Minibinder variants against a Planctomycetia ATPase

A negatively charged loop glutamate marks the site on this Planctomycetia ATPase, which a 69-residue minibinder meets with two helices and their connecting loop. Nothing was measured: all structures and effects on binding are computed predictions.

Target sequence: MSDPQVTSGCYQLEVMIAAPPQRVWQAIAAESSAWWPIDFVTSERTQRFVIEPTLGGRVFEDFGGGDGLVWYTVIGVEAGRELILAGHLLPPFGGPATTALRITLSAHQQGTLVKIRDDRFGVLEGDSPVEGWRIVFDGGLRCYLEASEANR

Starting binder: MAEEFIRAVLNLLARNVAYFVASGNRAAIEHLRFRVGRHERRVRAQASPALLPSQLRRVEELKRKLDSA

Backbone model:
């Protein structure tokens, strides 16, 4: 008689990166395997973490041999400015739930403001995703980009 | 930076281990075993000598909680 508990959540994070928006976009759109933390994958088989920044593209772990795990499908793109991703949260990750992840870049005098918004609906078990996204985007992306800028 | 990253990931893993062990989500517990093991490799490769013993003790505590769940 009772149904699974269904709820919604909206989570946001901002990261200021000392790099111009085109450089930040290039890192997200083409360089994700260089900065995506290897601690943030789902399998020993994962060889690359890939973002295909086109409509209908995939955000996925590549296990090789045609095997892998898709995290998101790209449902919106404004090149240099925004990615909108639609995905599923599986039970090992605290689901089942559907998710929408929006990554937005805007110019700032100190570089680029990266805004991450994660909207979720379904079974939401576990801690907020904000700490996980902060590790990915602050500890991974920002540190990668700022280390690259310091070495120019 | 390596030290700060290692600590942040351990803190995140500790919170998730506590949550999913308490809730009994077997699939999440198995996934967390994988993640703790993977993070242990980073700790062994990158932790400073001064902090390595304490960070490895935290890893072992998480493994024990996952194993007893």
């Amino acid at each position: 008689m009772s149904d699974p508990q269904v709820t919604s959540g909206c989570y946001q994070l901002e990261v200021m990166i000392a790099a111009p928006p085109q450089r930040v976009w290039q890192a997200i759109a083409a360089e994700s395997s260089a900065w995506w933390p290897i601690d943030f994958v789902t399998s020993e088989r994962t060889q690359r973490f890939v973002i295909e920044p086109t409509l209908g593209g995939r955000v996925f772990e590549d296990f090789g041999g045609g095997d892998g795990l898709v995290w998101y499908t790209v449902i919106g793109v404004e090149a240099g400015r925004e990615l909108i991703l639609a995905g599923h949260l599986l039970p090992p990750f605290g689901g089942p739930a559907t998710t929408a992840l929006r990554i937005t870049l805007s110019a700032h005098q100190q570089g680029t403001l990266v805004k991450i918004r994660d909207d979720r609906f379904g079974v939401l078990e576990g801690d907020s995703p904000v700490e996980g996204w902060r590790i990915v985007f602050d500890g991974g992306l920002r540190c990668y980009l700022e280390a690259s800028e310091a070495n120019r | 930076m390596a030290e700060e990253f290692i600590r942040a990931v351990l803190n995140l893993l500790a919170r998730n281990v506590a949550y999913f062990v308490a809730s009994g989500n077997r699939a999440a517990i198995e996934h967390l075993r994988f993640r703790v093991g993977r993070h242990e490799r980073r700790v062994r490769a990158q932790a400073s000598p001064a902090l390595l013993p304490s960070q490895l003790r935290r890893v072992e505590e998480l493994k024990r909680k996952l194993d007893s769940a």

Each design is built on the current lead, initially the starting binder. Residues belong to the binder unless marked as the target's.

Asn25→Arg replaces a loop residue that hydrogen-bonds to target Glu125 and the backbone of target Pro91. With this edit, binding is expected to fall sharply relative to the current lead. No reliable pose emerges. Arginine could complement the glutamate, but may be too long to keep asparagine's hydrogen bonds in this setting.

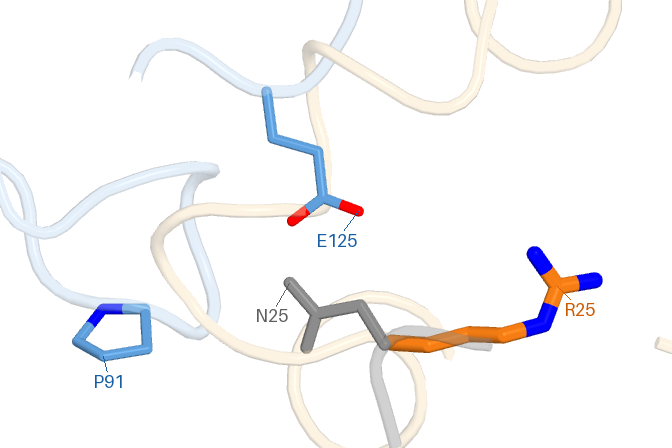
Asn25→Arg overlaid on the earlier pose, with the old side chain gray, the new one orange and target Pro91 and Glu125 blue. The close-ups each come from a single predicted structure, whose polar contacts are dashed; only those that persist from model to model count as bonds in the text.

Phe34→Ile changes a second-helix ring lying against target Val41, Thr42, Ser43 and Glu44. Computationally, this design binds much less favorably than the current lead. Its placement is uncertain, and branched isoleucine probably cannot cover this loop as a flat ring does.

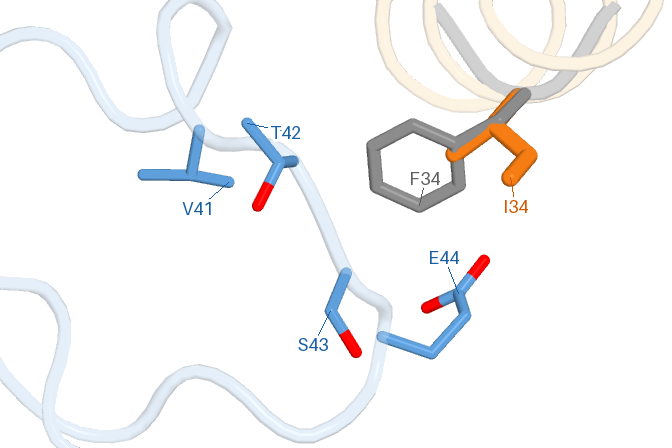
Phe34→Ile overlaid beside target Val41, Thr42, Ser43 and Glu44.

Arg35→Tyr/Arg41→Gln alters the second helix, where Arg35 grazes target Asp39 and Phe40, and Arg41 forms a salt bridge with target Glu44. Built from the current lead, it is predicted to be much the weaker binder. No dependable pose results. Losing two positive charges beside an acidic loop is a plausible cause, though neither edit is isolated.

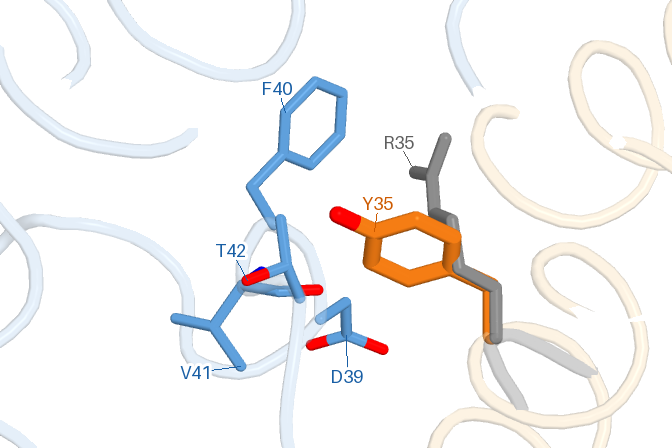
Arg35→Tyr overlaid beside target Asp39 and Phe40.

Ser23→Arg/Arg35→His changes a first-helix serine that brushes target Glu125, along with the arginine near target Asp39 and Phe40. One would expect this design to bind far more weakly than the current lead. Its contacts are unresolved. Histidine, shorter and mostly neutral, may suit the acidic loop poorly.

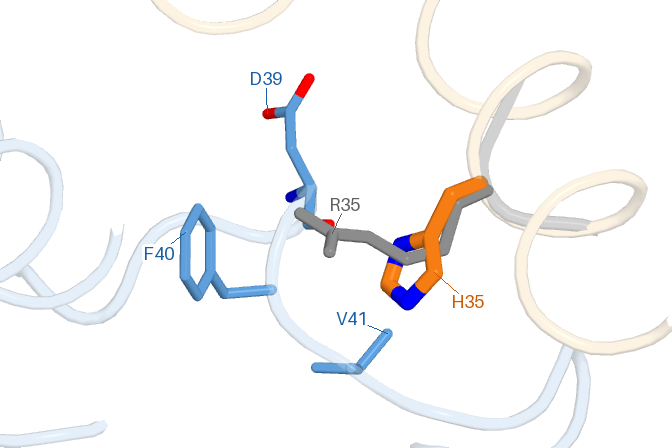
Arg35→His overlaid beside target Asp39, Phe40 and Val41.

Ser23→Arg alone replaces the serine near target Glu125. The predicted interaction gains strength over the current lead, and the edit is carried forward. Arg23 forms a salt bridge with target Glu125, whose backbone now hydrogen-bonds to Tyr19. Arg35 gains a hydrogen bond to the backbone of target Asp39 and packs against target Phe40. The charge pair probably helps seat both helices, and the comparison implicates Arg35→His in the preceding loss.

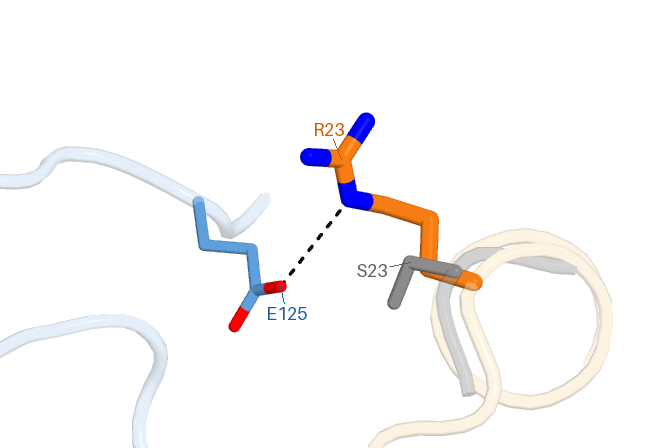
Ser23→Arg beside target Glu125.

Met1→Ser/Asn25→Arg changes the first residue, which has no lasting target contact, and the asparagine bonded to target Pro91 and Glu125. With these edits, binding is expected to increase over the current lead, and both are kept. Ser1 makes no lasting contact either, while Arg25 trades asparagine's hydrogen bonds for packing and a salt bridge with target Glu125. Arg15 packs against target Asp127, Asn16 hydrogen-bonds to that residue's backbone, and His31 meets target Pro92, although Tyr19 loses its hydrogen bond. Since Asn25→Arg fared badly alone, its effect apparently depends on context, most plausibly Arg23, though Ser1 may contribute.

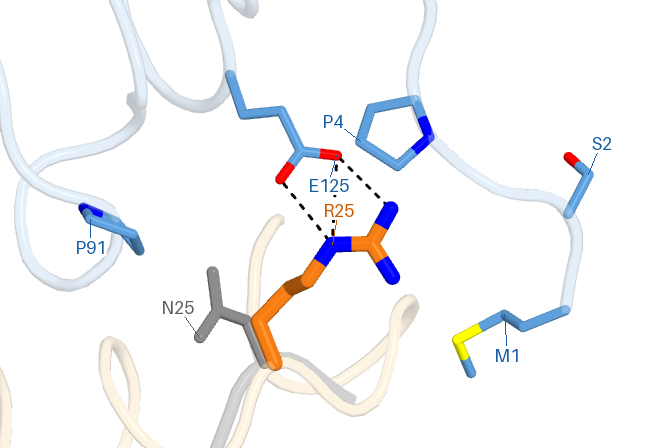
Asn25→Arg beside target Pro4, Pro91 and Glu125.

Tyr19→Lys replaces a first-helix ring resting on target Glu125 and Gly126. In the calculations, this design binds far less favorably than the current lead. It has no reliable pose, suggesting that a complementary charge cannot replace the ring's packing.

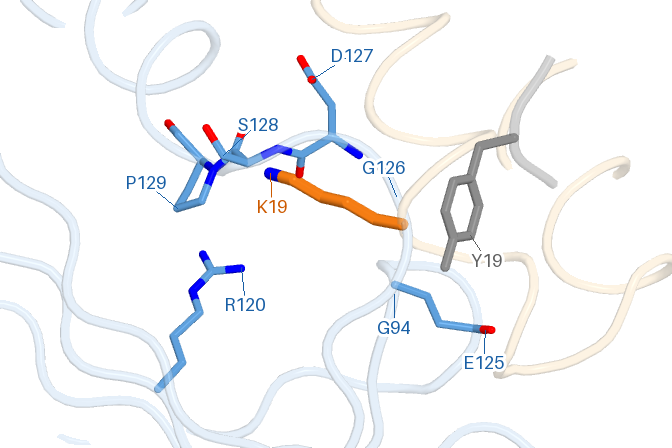
Tyr19→Lys overlaid beside target Glu125, Gly126 and Asp127.

Ala22→Gly/Arg25→Met changes a first-helix alanine without persistent target contact and the arginine paired with target Glu125. Derived from the current lead, it is modelled as much the weaker binder. Its position is unresolved. Methionine cannot form the salt bridge and glycine may loosen the helix, so either could be responsible.

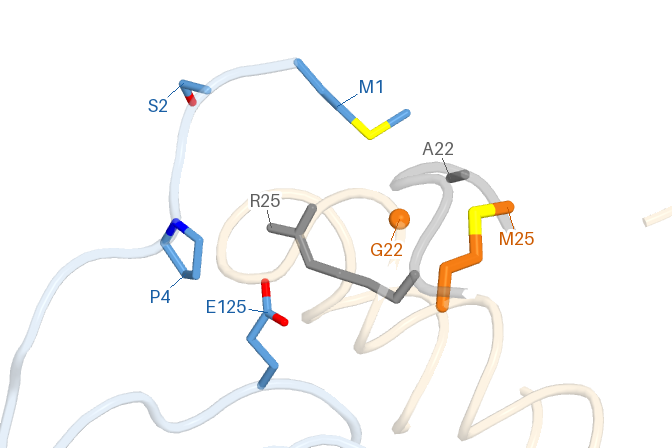
Ala22→Gly/Arg25→Met overlaid with target Pro4 and Glu125.

Phe34→Glu replaces the ring covering target Val41 through Glu44. One would expect far weaker binding than with the current lead. No clear pose emerges. Repulsion from target Glu44 may contribute, but the similar result with isoleucine points to loss of the ring.

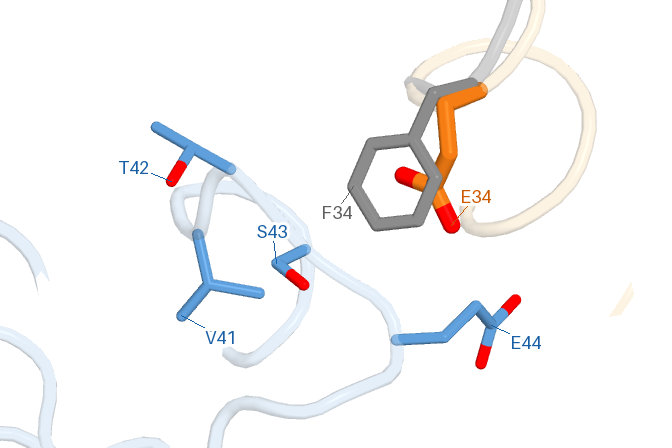
Phe34→Glu overlaid beside target Val41 through Glu44.

Arg25→Glu/Arg42→Lys changes the loop partner of target Glu125 and a second-helix arginine that packs and pairs with target Asp39. The computed interaction loses considerable strength against the current lead. Its geometry is uncertain. Charge reversal at position 25 seems the likelier cause, although the milder lysine edit is not tested separately.

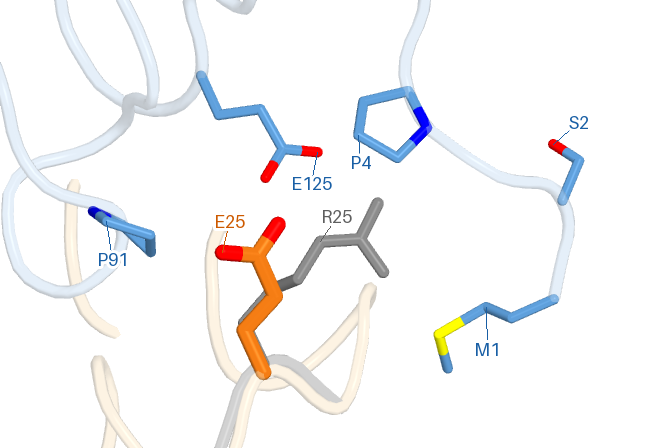
Arg25→Glu overlaid beside target Pro91 and Glu125.

Arg38→Asp replaces a second-helix residue that lies against target Ile38, hydrogen-bonds to the backbone of target Ser43 and pairs with target Glu44. With this edit, binding is expected to drop far below that of the current lead. The binder cannot be placed reliably. Aspartate probably lacks the reach for those contacts and repels the glutamate.

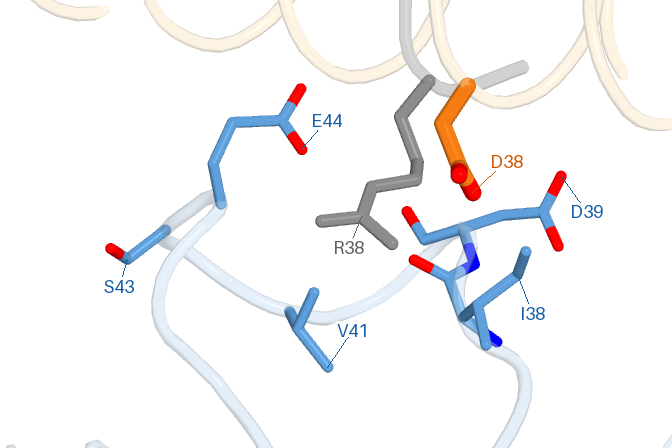
Arg38→Asp overlaid beside target Ile38, Ser43 and Glu44.

Ala28→Pro changes a residue touching target Pro92 near the start of the second helix. Computationally, this design binds comparably to the current lead, and the edit is not kept. Pro28 retains the contact, and Asn16 adds packing against target Asp127. Proline is probably tolerated because a helix's first turn does not need its backbone hydrogen-bond donors.

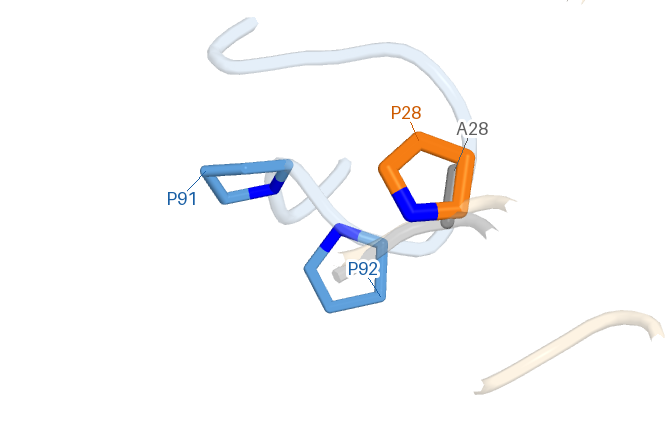
Ala28→Pro beside target Pro91 and Pro92.

Arg23→His replaces an arginine that, in the current lead, only grazes target Glu125. The resulting design is predicted to be by far the weaker binder of the two. It lacks a dependable pose, and so slight a contact does not explain the loss. Longer-range attraction to the acidic site may matter.

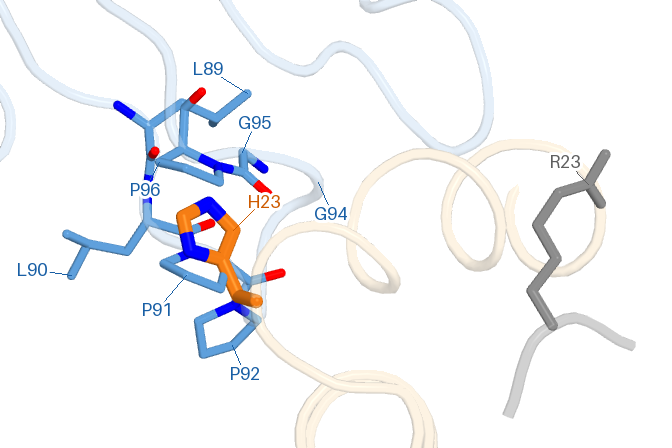
Arg23→His overlaid beside target Pro91, Pro92 and Gly94.

Ala8→Ile/Asn16→His alters first-helix residues that respectively touch target Ile135 and hydrogen-bond to the backbone of target Asp127. One would expect this design to bind much more weakly than the current lead. Its contacts are uncertain. Isoleucine may crowd a close fit, or histidine may disrupt the hydrogen bond.

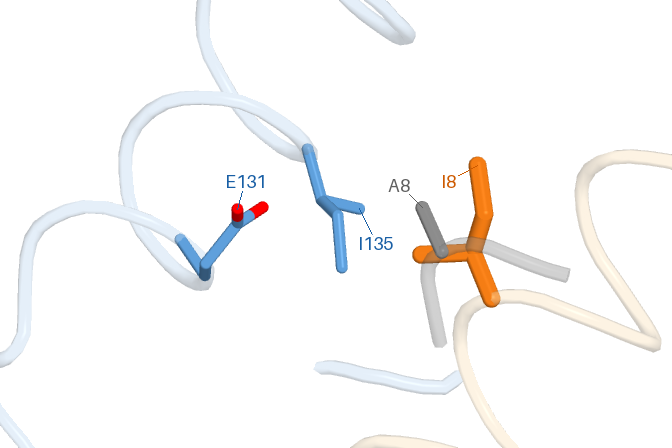
Ala8→Ile beside target Glu131 and Ile135.

Ala8→Ser/Arg35→Glu changes the alanine against target Ile135 and the arginine contacting target Phe40 and the backbone of target Asp39. The modelled interaction loses much strength against the current lead. No trustworthy pose results. Glutamate may be repelled by the acidic loop, and serine may suit its nonpolar neighbor poorly.

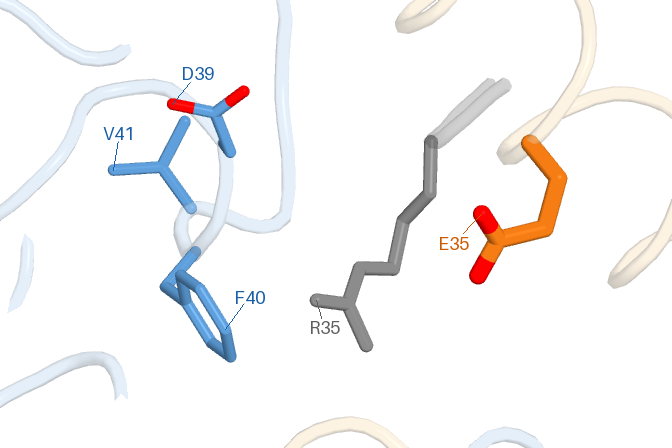
Arg35→Glu overlaid beside target Asp39, Phe40 and Val41.

Leu12→Arg/Arg35→Met replaces a first-helix leucine packed against target Phe40 and Ile135, plus the arginine on target Asp39 and Phe40. With both edits, binding is expected to decrease steeply from the current lead. The pose is unresolved. Charge entering a hydrophobic patch could explain this, as could the loss of arginine's charge and hydrogen bond at position 35.

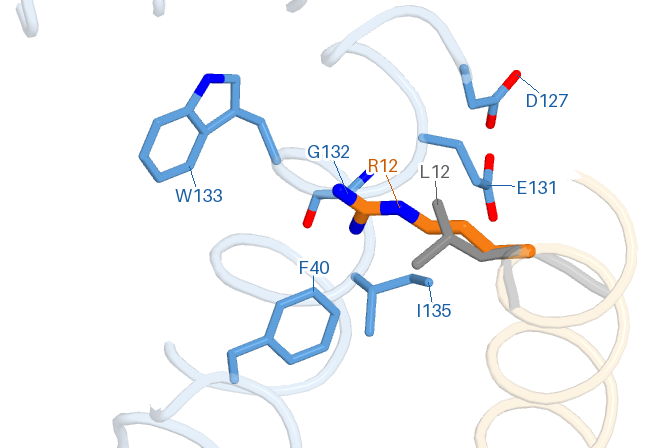
Leu12→Arg overlaid beside target Phe40 and Ile135.

Tyr19→Thr changes the ring over target Glu125 and Gly126. By computation, this design binds much less favorably than the current lead. It cannot be positioned with confidence. Like lysine, threonine lacks a broad aromatic face, which probably fits well where glycine leaves the target backbone exposed.

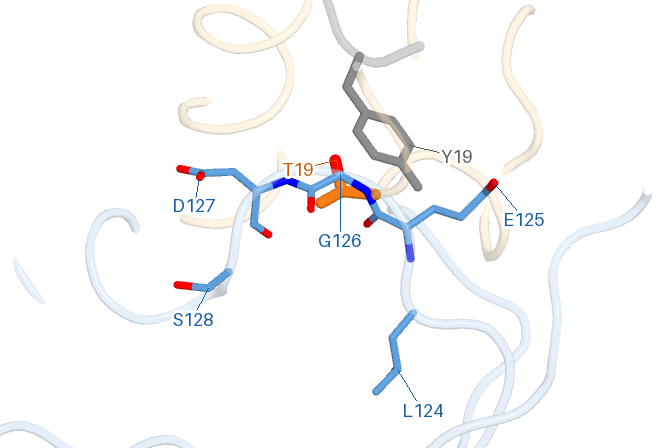
Tyr19→Thr overlaid beside target Glu125, Gly126 and Asp127.

Arg15→Asp/Ala27→Phe changes the first-helix salt-bridge partner of target Asp127 and a second-helix alanine on target Pro92. Built from the current lead, it is predicted to be much the weaker binder. Phe27 still touches target Pro92, but Asp15 sits close to the like-charged target Asp127, and Asn16 loses its hydrogen bond there. Repulsion is the likelier cause, though the edits are not separated.

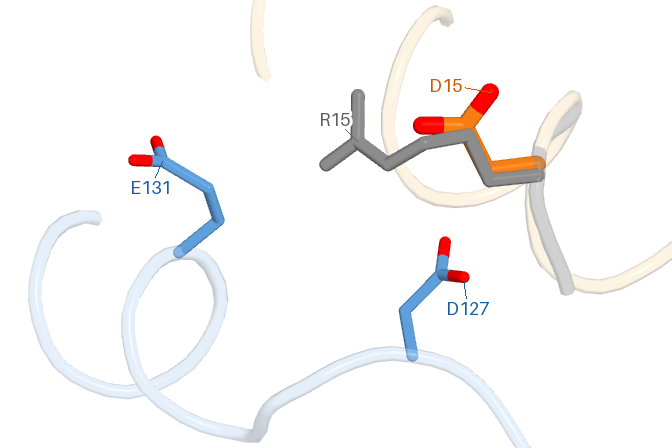
Arg15→Asp beside target Asp127 and Glu131.

The best design overall carries Met1→Ser/Ser23→Arg/Asn25→Arg and is predicted to bind far better than the starting binder, with a confidently modelled interface.

Final sequence: SAEEFIRAVLNLLARNVAYFVARGRRAAIEHLRFRVGRHERRVRAQASPALLPSQLRRVEELKRKLDSA

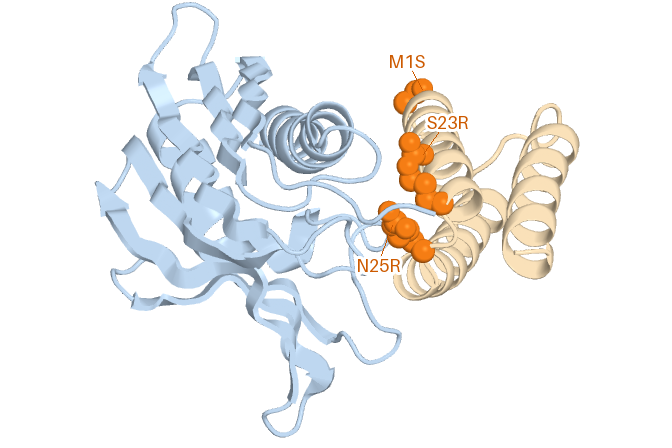
The final complex, with the target pale blue, the binder pale orange and the Met1→Ser/Ser23→Arg/Asn25→Arg side chains as orange spheres.

The predictions favor long, positive side chains facing the target's acidic loops: Arg15 at target Asp127, Arg25 together with Arg23 near target Glu125, Arg35 and Arg42 at target Asp39, and Arg38 and Arg41 at target Glu44. They also favor aromatic rings at positions 19 and 34. In the modelled complex, Phe5, Ala8, Val9 and Leu12 form a nonpolar face on target Ile135, Asn16 and His39 supply hydrogen bonds, and Phe20, Ala27, Ala28 and His31 cover target Pro92 through Gly94, with proline tolerated at position 28.

The evidence is most direct at positions 19, 23, 34, 35 and 38, while most other preferences rest on paired edits or contacts alone. The predictions argue against removing either ring, shortening or neutralizing the arginines, placing acidic residues opposite the target's own and, less certainly, adding bulk or polarity beside target Ile135.